The target is a bacterial CooT family nickel-binding protein.

Target sequence: MCEANAYIVDEKGDNTLVMEAVDLVEPEEDGVKLISIFGEQKFLKAKIHSLSLVDHKIFLKSDG

Starting minibinder sequence: GKYLYVIRTEDGRVLGVYLDLDKGKYAVIHSERRLRQKIRENPDAPVPYIRVKSPREAMLALKEIIEKFTGKPVNIVFKDLQ

Predicted starting complex, target first:
Amino acid sequence: MCEANAYIVDEKGDNTLVMEAVDLVEPEEDGVKLISIFGEQKFLKAKIHSLSLVDHKIFLKSDG
Amino acid sequence: GKYLYVIRTEDGRVLGVYLDLDKGKYAVIHSERRLRQKIRENPDAPVPYIRVKSPREAMLALKEIIEKFTGKPVNIVFKDLQ
Repeated sequence: MCEANAYIVDEKGDNTLVMEAVDLVEPEEDGVKLISIFGEQKFLKAKIHSLSLVDHKIFLKSDG
Repeated sequence: GKYLYVIRTEDGRVLGVYLDLDKGKYAVIHSERRLRQKIRENPDAPVPYIRVKSPREAMLALKEIIEKFTGKPVNIVFKDLQ
């Protein structure tokens, strides 16, 4: 089990959960695509900020 | 062309890296199920297999694959490397 929860990190360092059990992360020109193990897909105007395999977390940061 | 790297740790964790050289895109894959789906969708893509001992080594392999593909240092913090 290697899927990860994805969060957006704000300028203060606070984390907001945006998708649980993500199993695919694809950077795009204008954002990032996330797909969960449940088939939910989201596109966010953000970039991958950090990854933790041990903690099962993906951190994204908005382009603002 | 396309490549599908499979990184496995000794304790059974998996990471996949899908590379699309024609479009200049990559994806990080966090599940065995999604990785198998990508392999089925891309039957002619090579699937290099990397065995590592730890999550730290898996993150290092991931970093190196992405950096080689993009040709740039990766601006992503790989927390398991710290």

All structures and outcomes described here are computed predictions rather than measurements, and real binding may differ.

## Candidate 1: His30→Tyr and Arg34→Val

The starting minibinder is the first working design. Its loop residue His30 forms backbone hydrogen bonds with target Glu3 and Asp23 and touches Ile58. Its Arg34, in helix 1, makes a salt bridge to target Asp23, touches Leu24 and hydrogen-bonds to the Ser36 backbone.

Predicted binding is about the same, and neither mutation is kept. Tyr30 trades the Glu3 bond for contact with target Ala4, while Val34 touches only Asp23. Either the salt bridge is dispensable or the tyrosine offsets its loss.

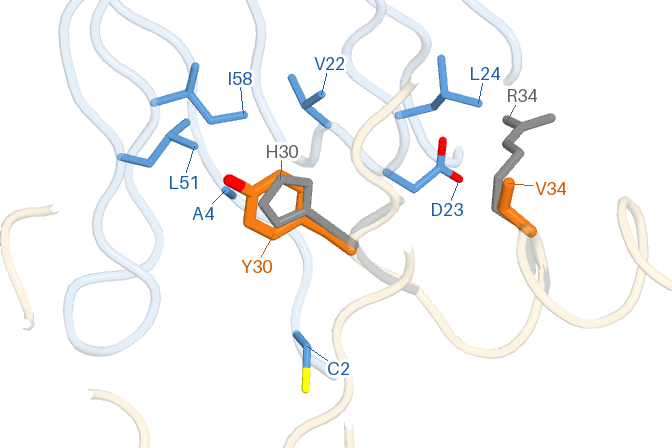
His30→Tyr and Arg34→Val, with old side chains in gray, new ones in orange and target residues, including Ala4, Asp23 and Ile58, in blue. Only one of the repeated predictions is pictured each time, with dashes for its possible hydrogen bonds; the text goes by what most predictions agree on, which may be fewer bonds.

## Candidate 2: Ala27→Trp

Ala27, on binder strand 3, lies against target Leu24 and Glu26.

Tryptophan is predicted to diminish binding sharply. The binder can no longer be placed reliably on the target, probably because a site that suits a methyl group cannot hold an indole ring.

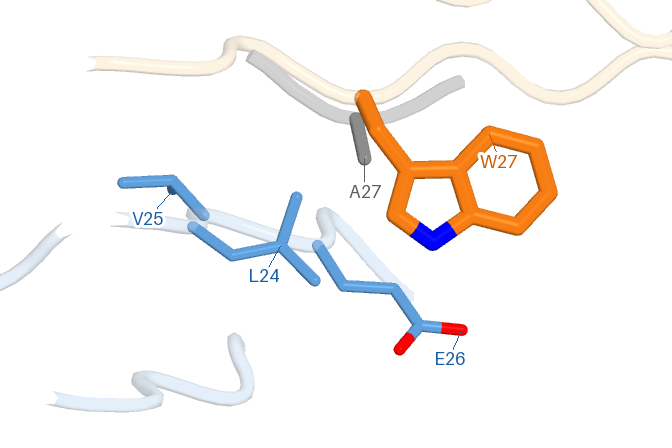
Ala27→Trp beside target Leu24, Val25 and Glu26.

## Candidate 3: Tyr26→Leu and Phe78→Trp

Binder Tyr26, on strand 3, rests against target Pro27, and binder Phe78, in the C-terminal loop, meets target Leu51.

Together the mutations are predicted to diminish binding greatly, and no dependable complex emerges. Losing an aromatic ring against proline could be responsible, as could crowding near Leu51.

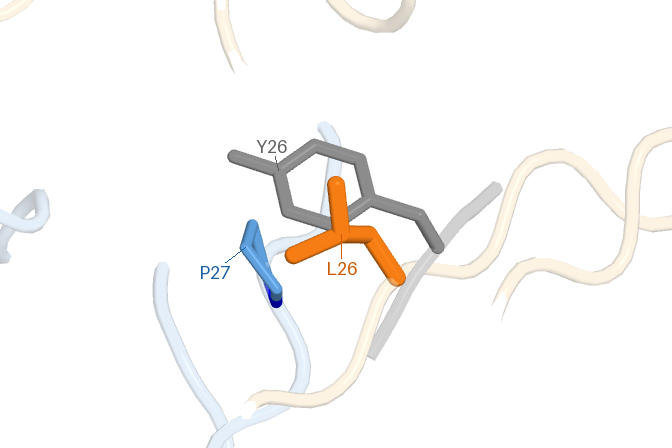
Tyr26→Leu beside target Pro27.

## Candidate 4: Arg13→Leu and Ile76→Ser

Arg13, on binder strand 2, touches target Cys2 and Leu53. Ile76, in the binder's C-terminal loop, contacts target Ile48, Ser50 and Leu51.

Expected binding hardly moves, so the working design stays. Leu13 keeps the arginine's partners, suggesting that they need no charge. Ser76 exchanges its packing for a hydrogen bond to the target's His49 backbone. Elsewhere, binder Met59 gains target Leu51 and binder Val77 loses target Ser50, so gains and losses may cancel.

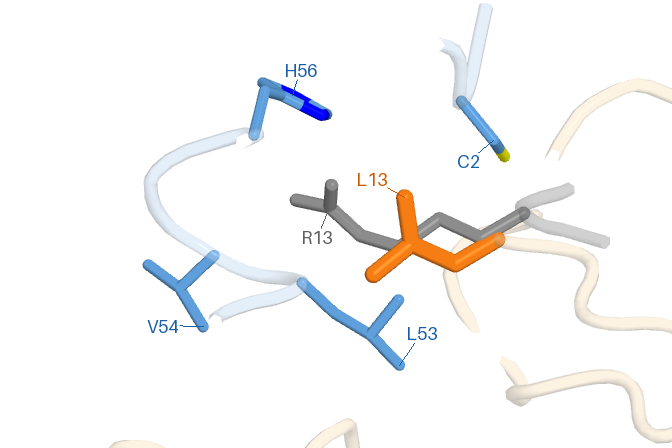
Arg13→Leu near target Cys2, Leu53 and Val54.

## Candidate 5: Tyr26→Trp and Arg34→Tyr

Binder Tyr26 contacts target Pro27, while binder Arg34 engages target Asp23, Leu24 and Ser36.

The pair is predicted to leave binding essentially unchanged and is set aside. Trp26 reaches target Ile48 as well as Pro27. Tyr34 stays against Asp23 and Leu24 without the arginine's polar bonds, and binder His30 and Ser31 lose some contacts. Binder Arg33 now forms a salt bridge to Asp23, which may compensate.

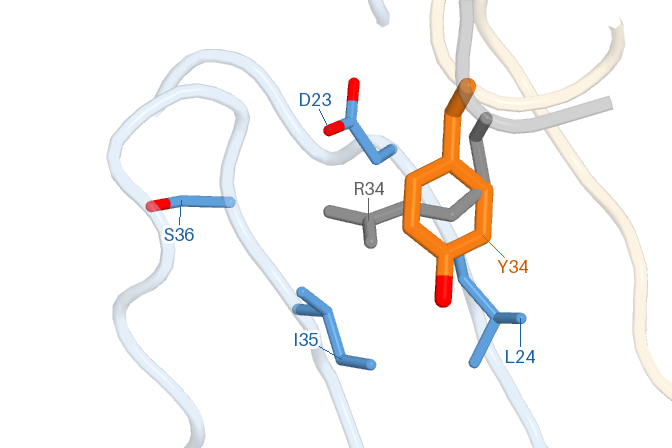
Arg34→Tyr with target Asp23, Leu24, Ile35 and Ser36.

## Candidate 6: Val14→Tyr and Ser31→Lys

Val14, on binder strand 2, touches target Cys2. The binder's loop residue Ser31 hydrogen-bonds to target Asp23.

These mutations are predicted to diminish binding severely, leaving the binder's position uncertain. Although lysine complements aspartate in charge, it may be too long to replace a close serine contact. The bulk of Tyr14 is another possible cause.

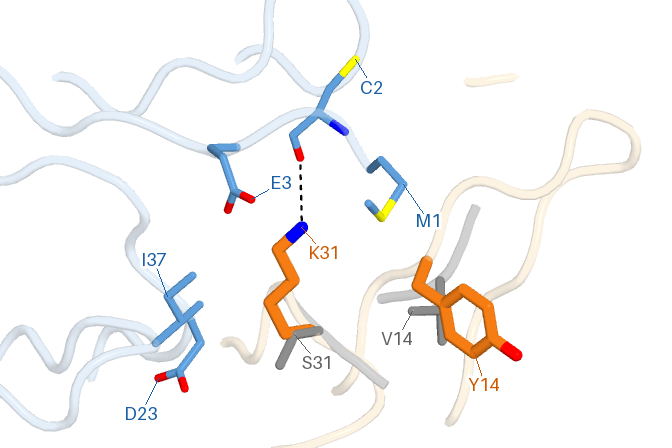
Ser31→Lys and Val14→Tyr near target Cys2, Glu3 and Asp23.

## Candidate 7: Ser31→Asn and Arg34→His

Both binder residues engage target Asp23, Ser31 through a hydrogen bond and Arg34 through a salt bridge.

Predicted binding is much diminished, with no trustworthy structure to inspect. Earlier candidates tolerate losing Arg34, which casts suspicion on Asn31, but neither mutation is tested alone.

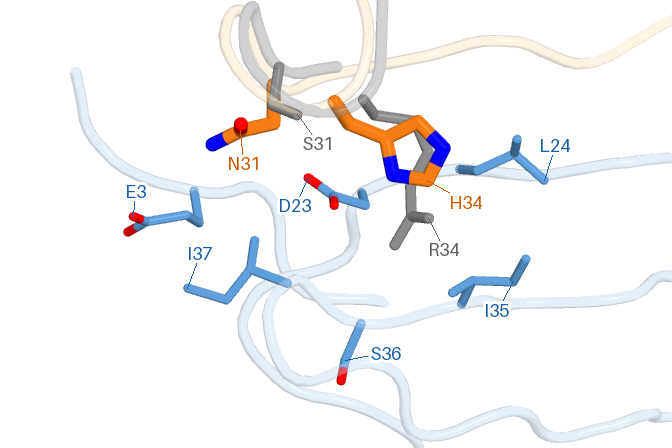
Arg34→His and Ser31→Asn around target Asp23, Leu24 and Ser36.

## Candidate 8: Asp80→Trp

Near the binder's C-terminus, Asp80 sits against target Ser52, Leu53 and Val54, hydrogen-bonding to the backbone of Leu53 and Val54.

The mutation is predicted to diminish binding strongly, and the complex is left undefined. A carboxylate can accept hydrogen bonds from a loop's backbone amides. Tryptophan's side chain cannot, and it may also be too large.

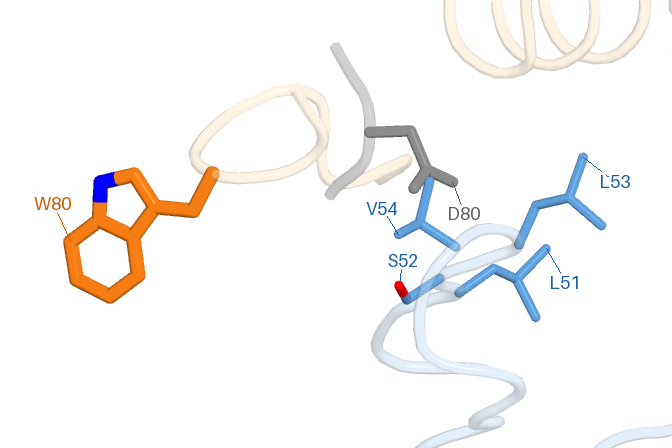
Asp80→Trp, laid onto the working design's pose, with target Ser52, Leu53 and Val54.

## Candidate 9: Arg13→Gln and Lys79→Ser

Binder Arg13 touches target Cys2 and Leu53. The binder's loop residue Lys79 lies across target Ser50, Ser52 and Phe59 and pairs its backbone with Leu51.

No appreciable change in binding is predicted, and the working design stands. Gln13 retains the arginine's contacts. Ser79 gives up Ser50 and Phe59 but keeps Ser52 and the backbone bond, which may matter more than the long side chain.

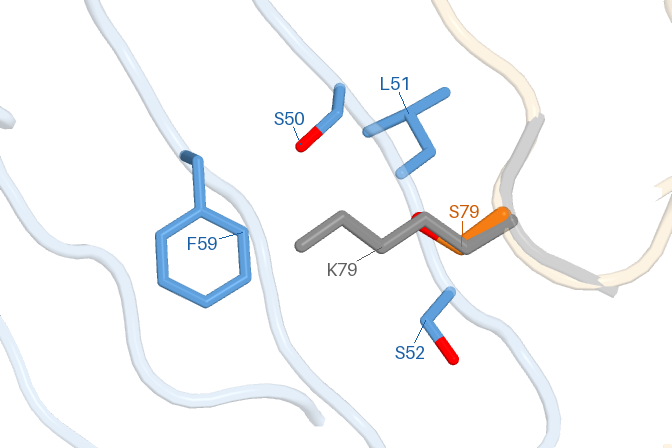
Lys79→Ser with target Ser50, Leu51, Ser52 and Phe59.

## Candidate 10: Pro55→Arg

Pro55, in binder helix 2, nestles against the target's loop residues Leu53 and Val54.

Arginine is predicted to diminish binding markedly, and no credible arrangement results. A long, charged side chain probably suits this nonpolar patch poorly, and proline's rigidity may also help shape the binder locally.

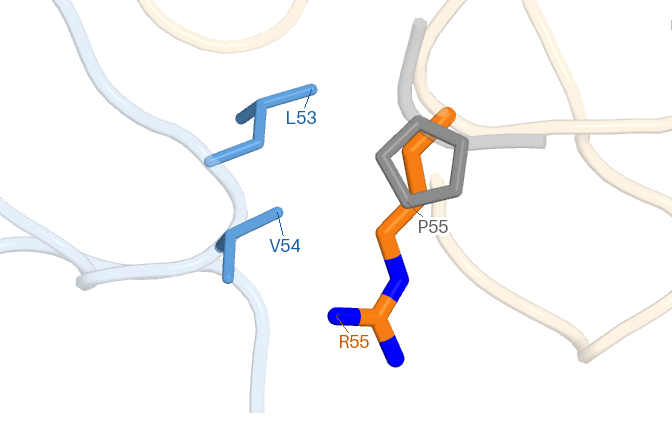
Pro55→Arg beside target Leu53 and Val54.

## Candidate 11: Ala27→Tyr and Asp80→Met

Binder Ala27 faces target Leu24 and Glu26, and binder Asp80 bonds to the backbone of target Leu53 and Val54.

Binding is predicted to diminish steeply, and the new contacts cannot be assigned. Either mutation could suffice, since tyrosine adds bulk at position 27 and methionine removes the carboxylate at 80.

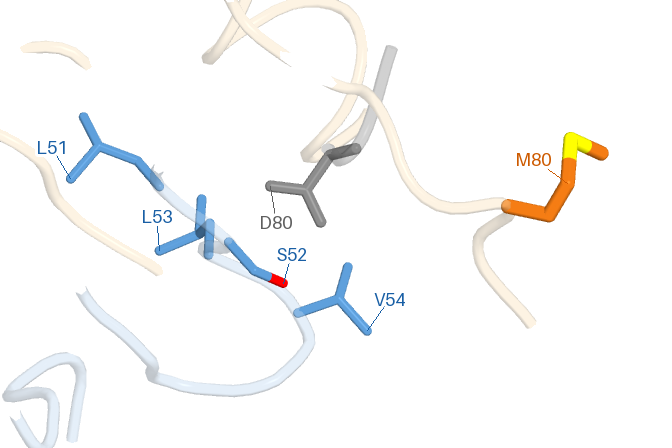
Asp80→Met, superimposed on the working design's pose, with target Ser52, Leu53 and Val54.

## Candidate 12: Ile76→Phe

Binder Ile76 lies along a target strand, touching Ile48, Ser50 and Leu51.

Phenylalanine is predicted to boost binding and enters the working design. Phe76 keeps Ile48 and Leu51 and meets target His49 in place of Ser50. Its broad ring probably covers this surface better. Since serine is tolerated in candidate 4, packing here looks like an opportunity more than a requirement.

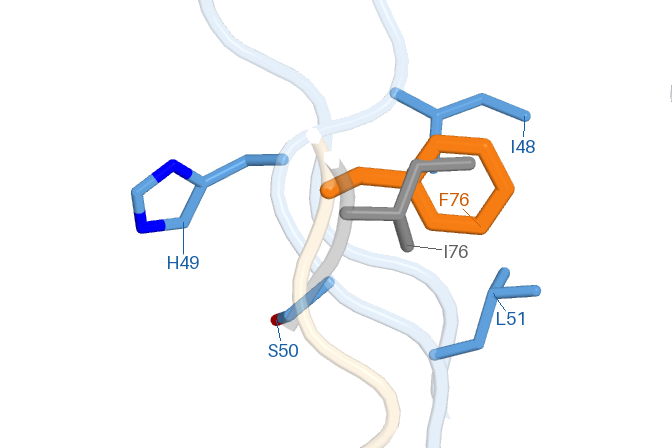
Ile76→Phe along target Ile48, His49, Ser50 and Leu51.

## Candidate 13: Arg13→Ser and Tyr26→Thr

In the working design, now carrying Phe76, Arg13 touches target Cys2 and Leu53, and Tyr26 touches target Pro27.

The combination is predicted to diminish binding heavily and yields no reliable complex. Position 13 accepts leucine and glutamine, so the missing ring at 26 is the likelier cause, though serine may contribute.

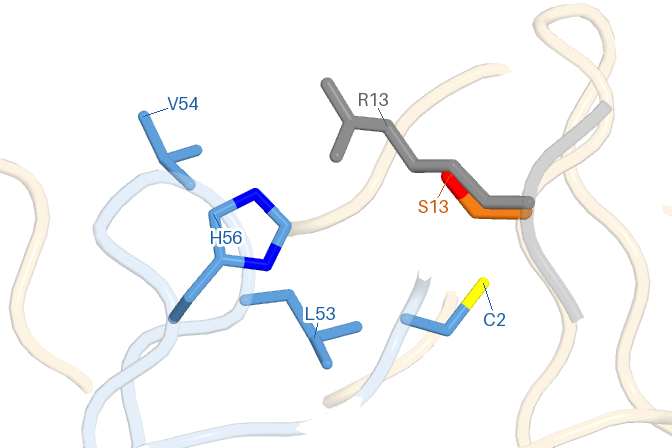
Arg13→Ser near target Cys2, Leu53 and Val54.

## Candidate 14: Arg34→Trp

Binder Arg34 contacts target Leu24 and Ile35, alongside its salt bridge to Asp23 and its bond to the Ser36 backbone.

This single mutation is predicted to diminish binding drastically, with the binder's placement unresolved. Lost charge is an incomplete explanation, because candidates with valine or tyrosine here hold level. The larger indole may not fit, or those candidates may benefit from their accompanying mutations.

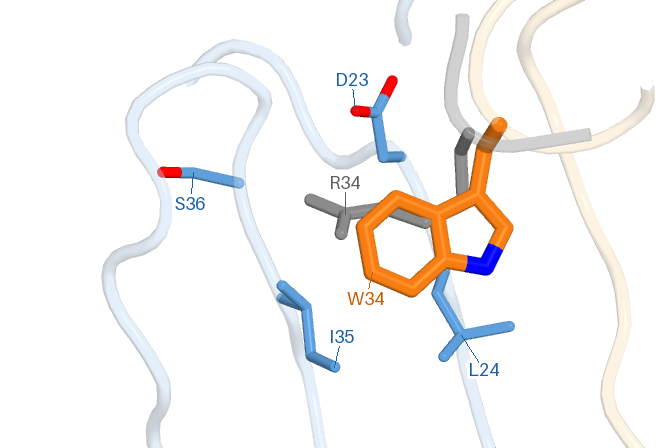
Arg34→Trp with target Asp23, Leu24, Ile35 and Ser36.

## Candidate 15: Arg13→Trp and Ala27→Ile

Binder Arg13 meets target Cys2 and Leu53, while binder Ala27 meets target Leu24 and Glu26.

The prediction is for greatly diminished binding. Both new residues keep those partners, Trp13 adds target Val54, and binder Leu15 gains Leu53. However, binder Lys79 and Asp80 lose contact with target Ser52, and Lys79 also leaves Ser50. These shifts do not readily explain so large a drop, although strain from extra bulk at 27 would fit the other variants there.

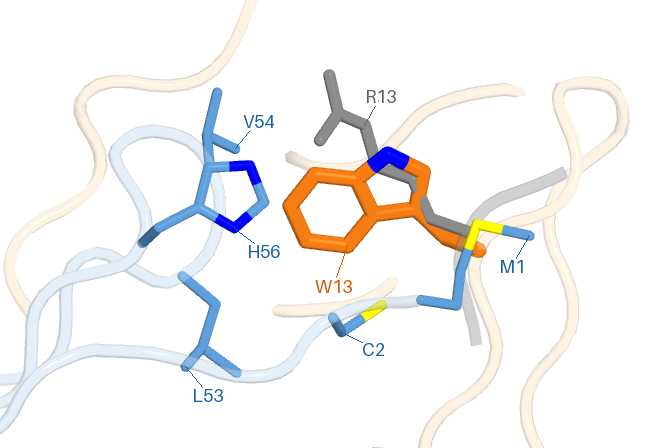
Arg13→Trp among target Cys2, Leu53, Val54 and His56.

## Candidate 16: Tyr26→Ala and Pro55→Ala

In the working design, Tyr26 leans on target Pro27 and Pro55 on target Val54.

Replacing both with alanine is predicted to diminish binding sharply, and no well-defined interface remains. Each mutation probably removes useful nonpolar contact, but their shares cannot be separated.

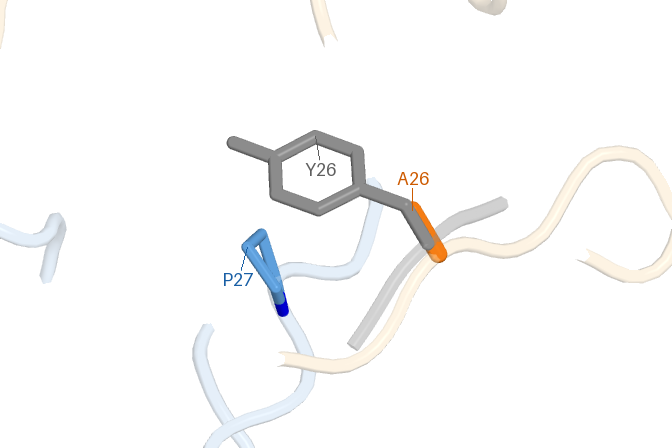
Tyr26→Ala beside target Pro27.

## Candidate 17: His30→Leu and Val77→Leu

Binder His30 pairs its backbone with target Glu3 and Asp23. The binder's loop residue Val77 does likewise with target His49 and Leu51 and touches Ser50.

The pair is predicted to boost binding greatly, and both leucines join Phe76 in the working design. Leu30 keeps its backbone bonds and adds packing and a backbone bond with target Cys2. Leu77 only grazes Leu51, which binder Met59 gains and Phe76 loses as a partner. Binder Asp80 adds a hydrogen bond to target Ser52. A closer fit to the target's N-terminus may explain the gain, but neither mutation is isolated.

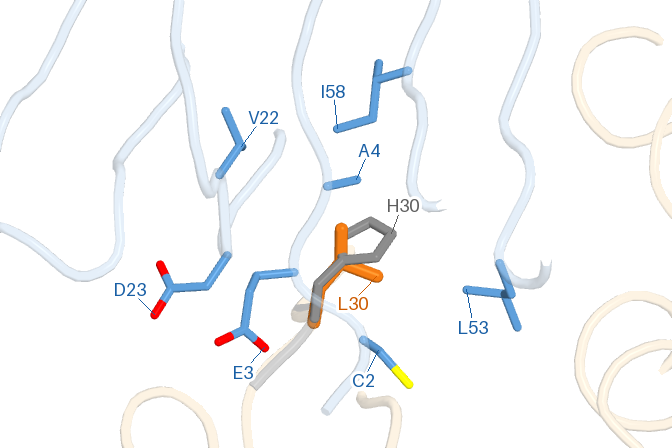
His30→Leu near target Cys2, Glu3 and Asp23.

## Candidate 18: Val28→Ile and Phe78→Ile

Val28, on binder strand 3, pairs its backbone with target Val25. Binder Phe78 has no consistent target contact at this stage.

These mutations are predicted to boost binding, and both are kept. Ile28 preserves the backbone bond, Ile78 just brushes target Leu51, and binder Phe76 regains Leu51. The contacts change too little to give a clear explanation, though the isoleucines may improve local packing.

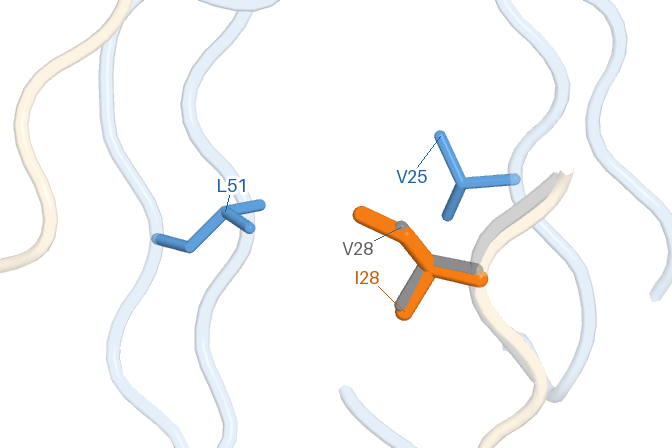
Val28→Ile with target Val25 and Leu51.

## What the target wants from a binder

Candidate 18 is the best design overall, with predicted binding far above the start. It carries Val28→Ile, His30→Leu, Ile76→Phe, Val77→Leu and Phe78→Ile.

Final sequence: GKYLYVIRTEDGRVLGVYLDLDKGKYAIILSERRLRQKIRENPDAPVPYIRVKSPREAMLALKEIIEKFTGKPVNFLIKDLQ

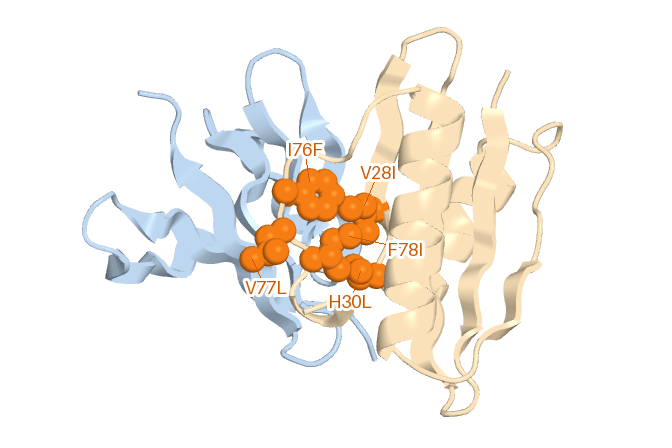
The final complex, with the target pale blue, the binder pale orange and side chains that differ from the start as orange spheres.

The predictions favor a binder that pairs its backbone with the target's strands. Binder Ile28 and Leu30 bond to target Val25 and Asp23 respectively, with Leu30 also bonding to Glu3. In the final complex, binder Leu77 shows the backbone bonds to target His49 and Leu51 that valine made, and binder Lys79 also bonds to Leu51.

Around this framework, they favor nonpolar binder side chains. The clearest case is Phe76 over target Ile48, His49 and Leu51, while leucines at 30 and 77 and isoleucines at 28 and 78 are supported only as pairs. They also favor keeping Pro55 against target Val54, a small Ala27 against target Leu24 and Glu26, and Asp80 at the backbone of target Leu53 and Val54. Paired mutations suggest an aromatic ring at 26 for target Pro27 and serine at 31 for target Asp23.

Binder positions 13, 34 and 79 can lose their charge in some combinations, though without predicted benefit. The changes to avoid are bulk at 27, tryptophan at 34, arginine at 55 and large nonpolar residues at 80.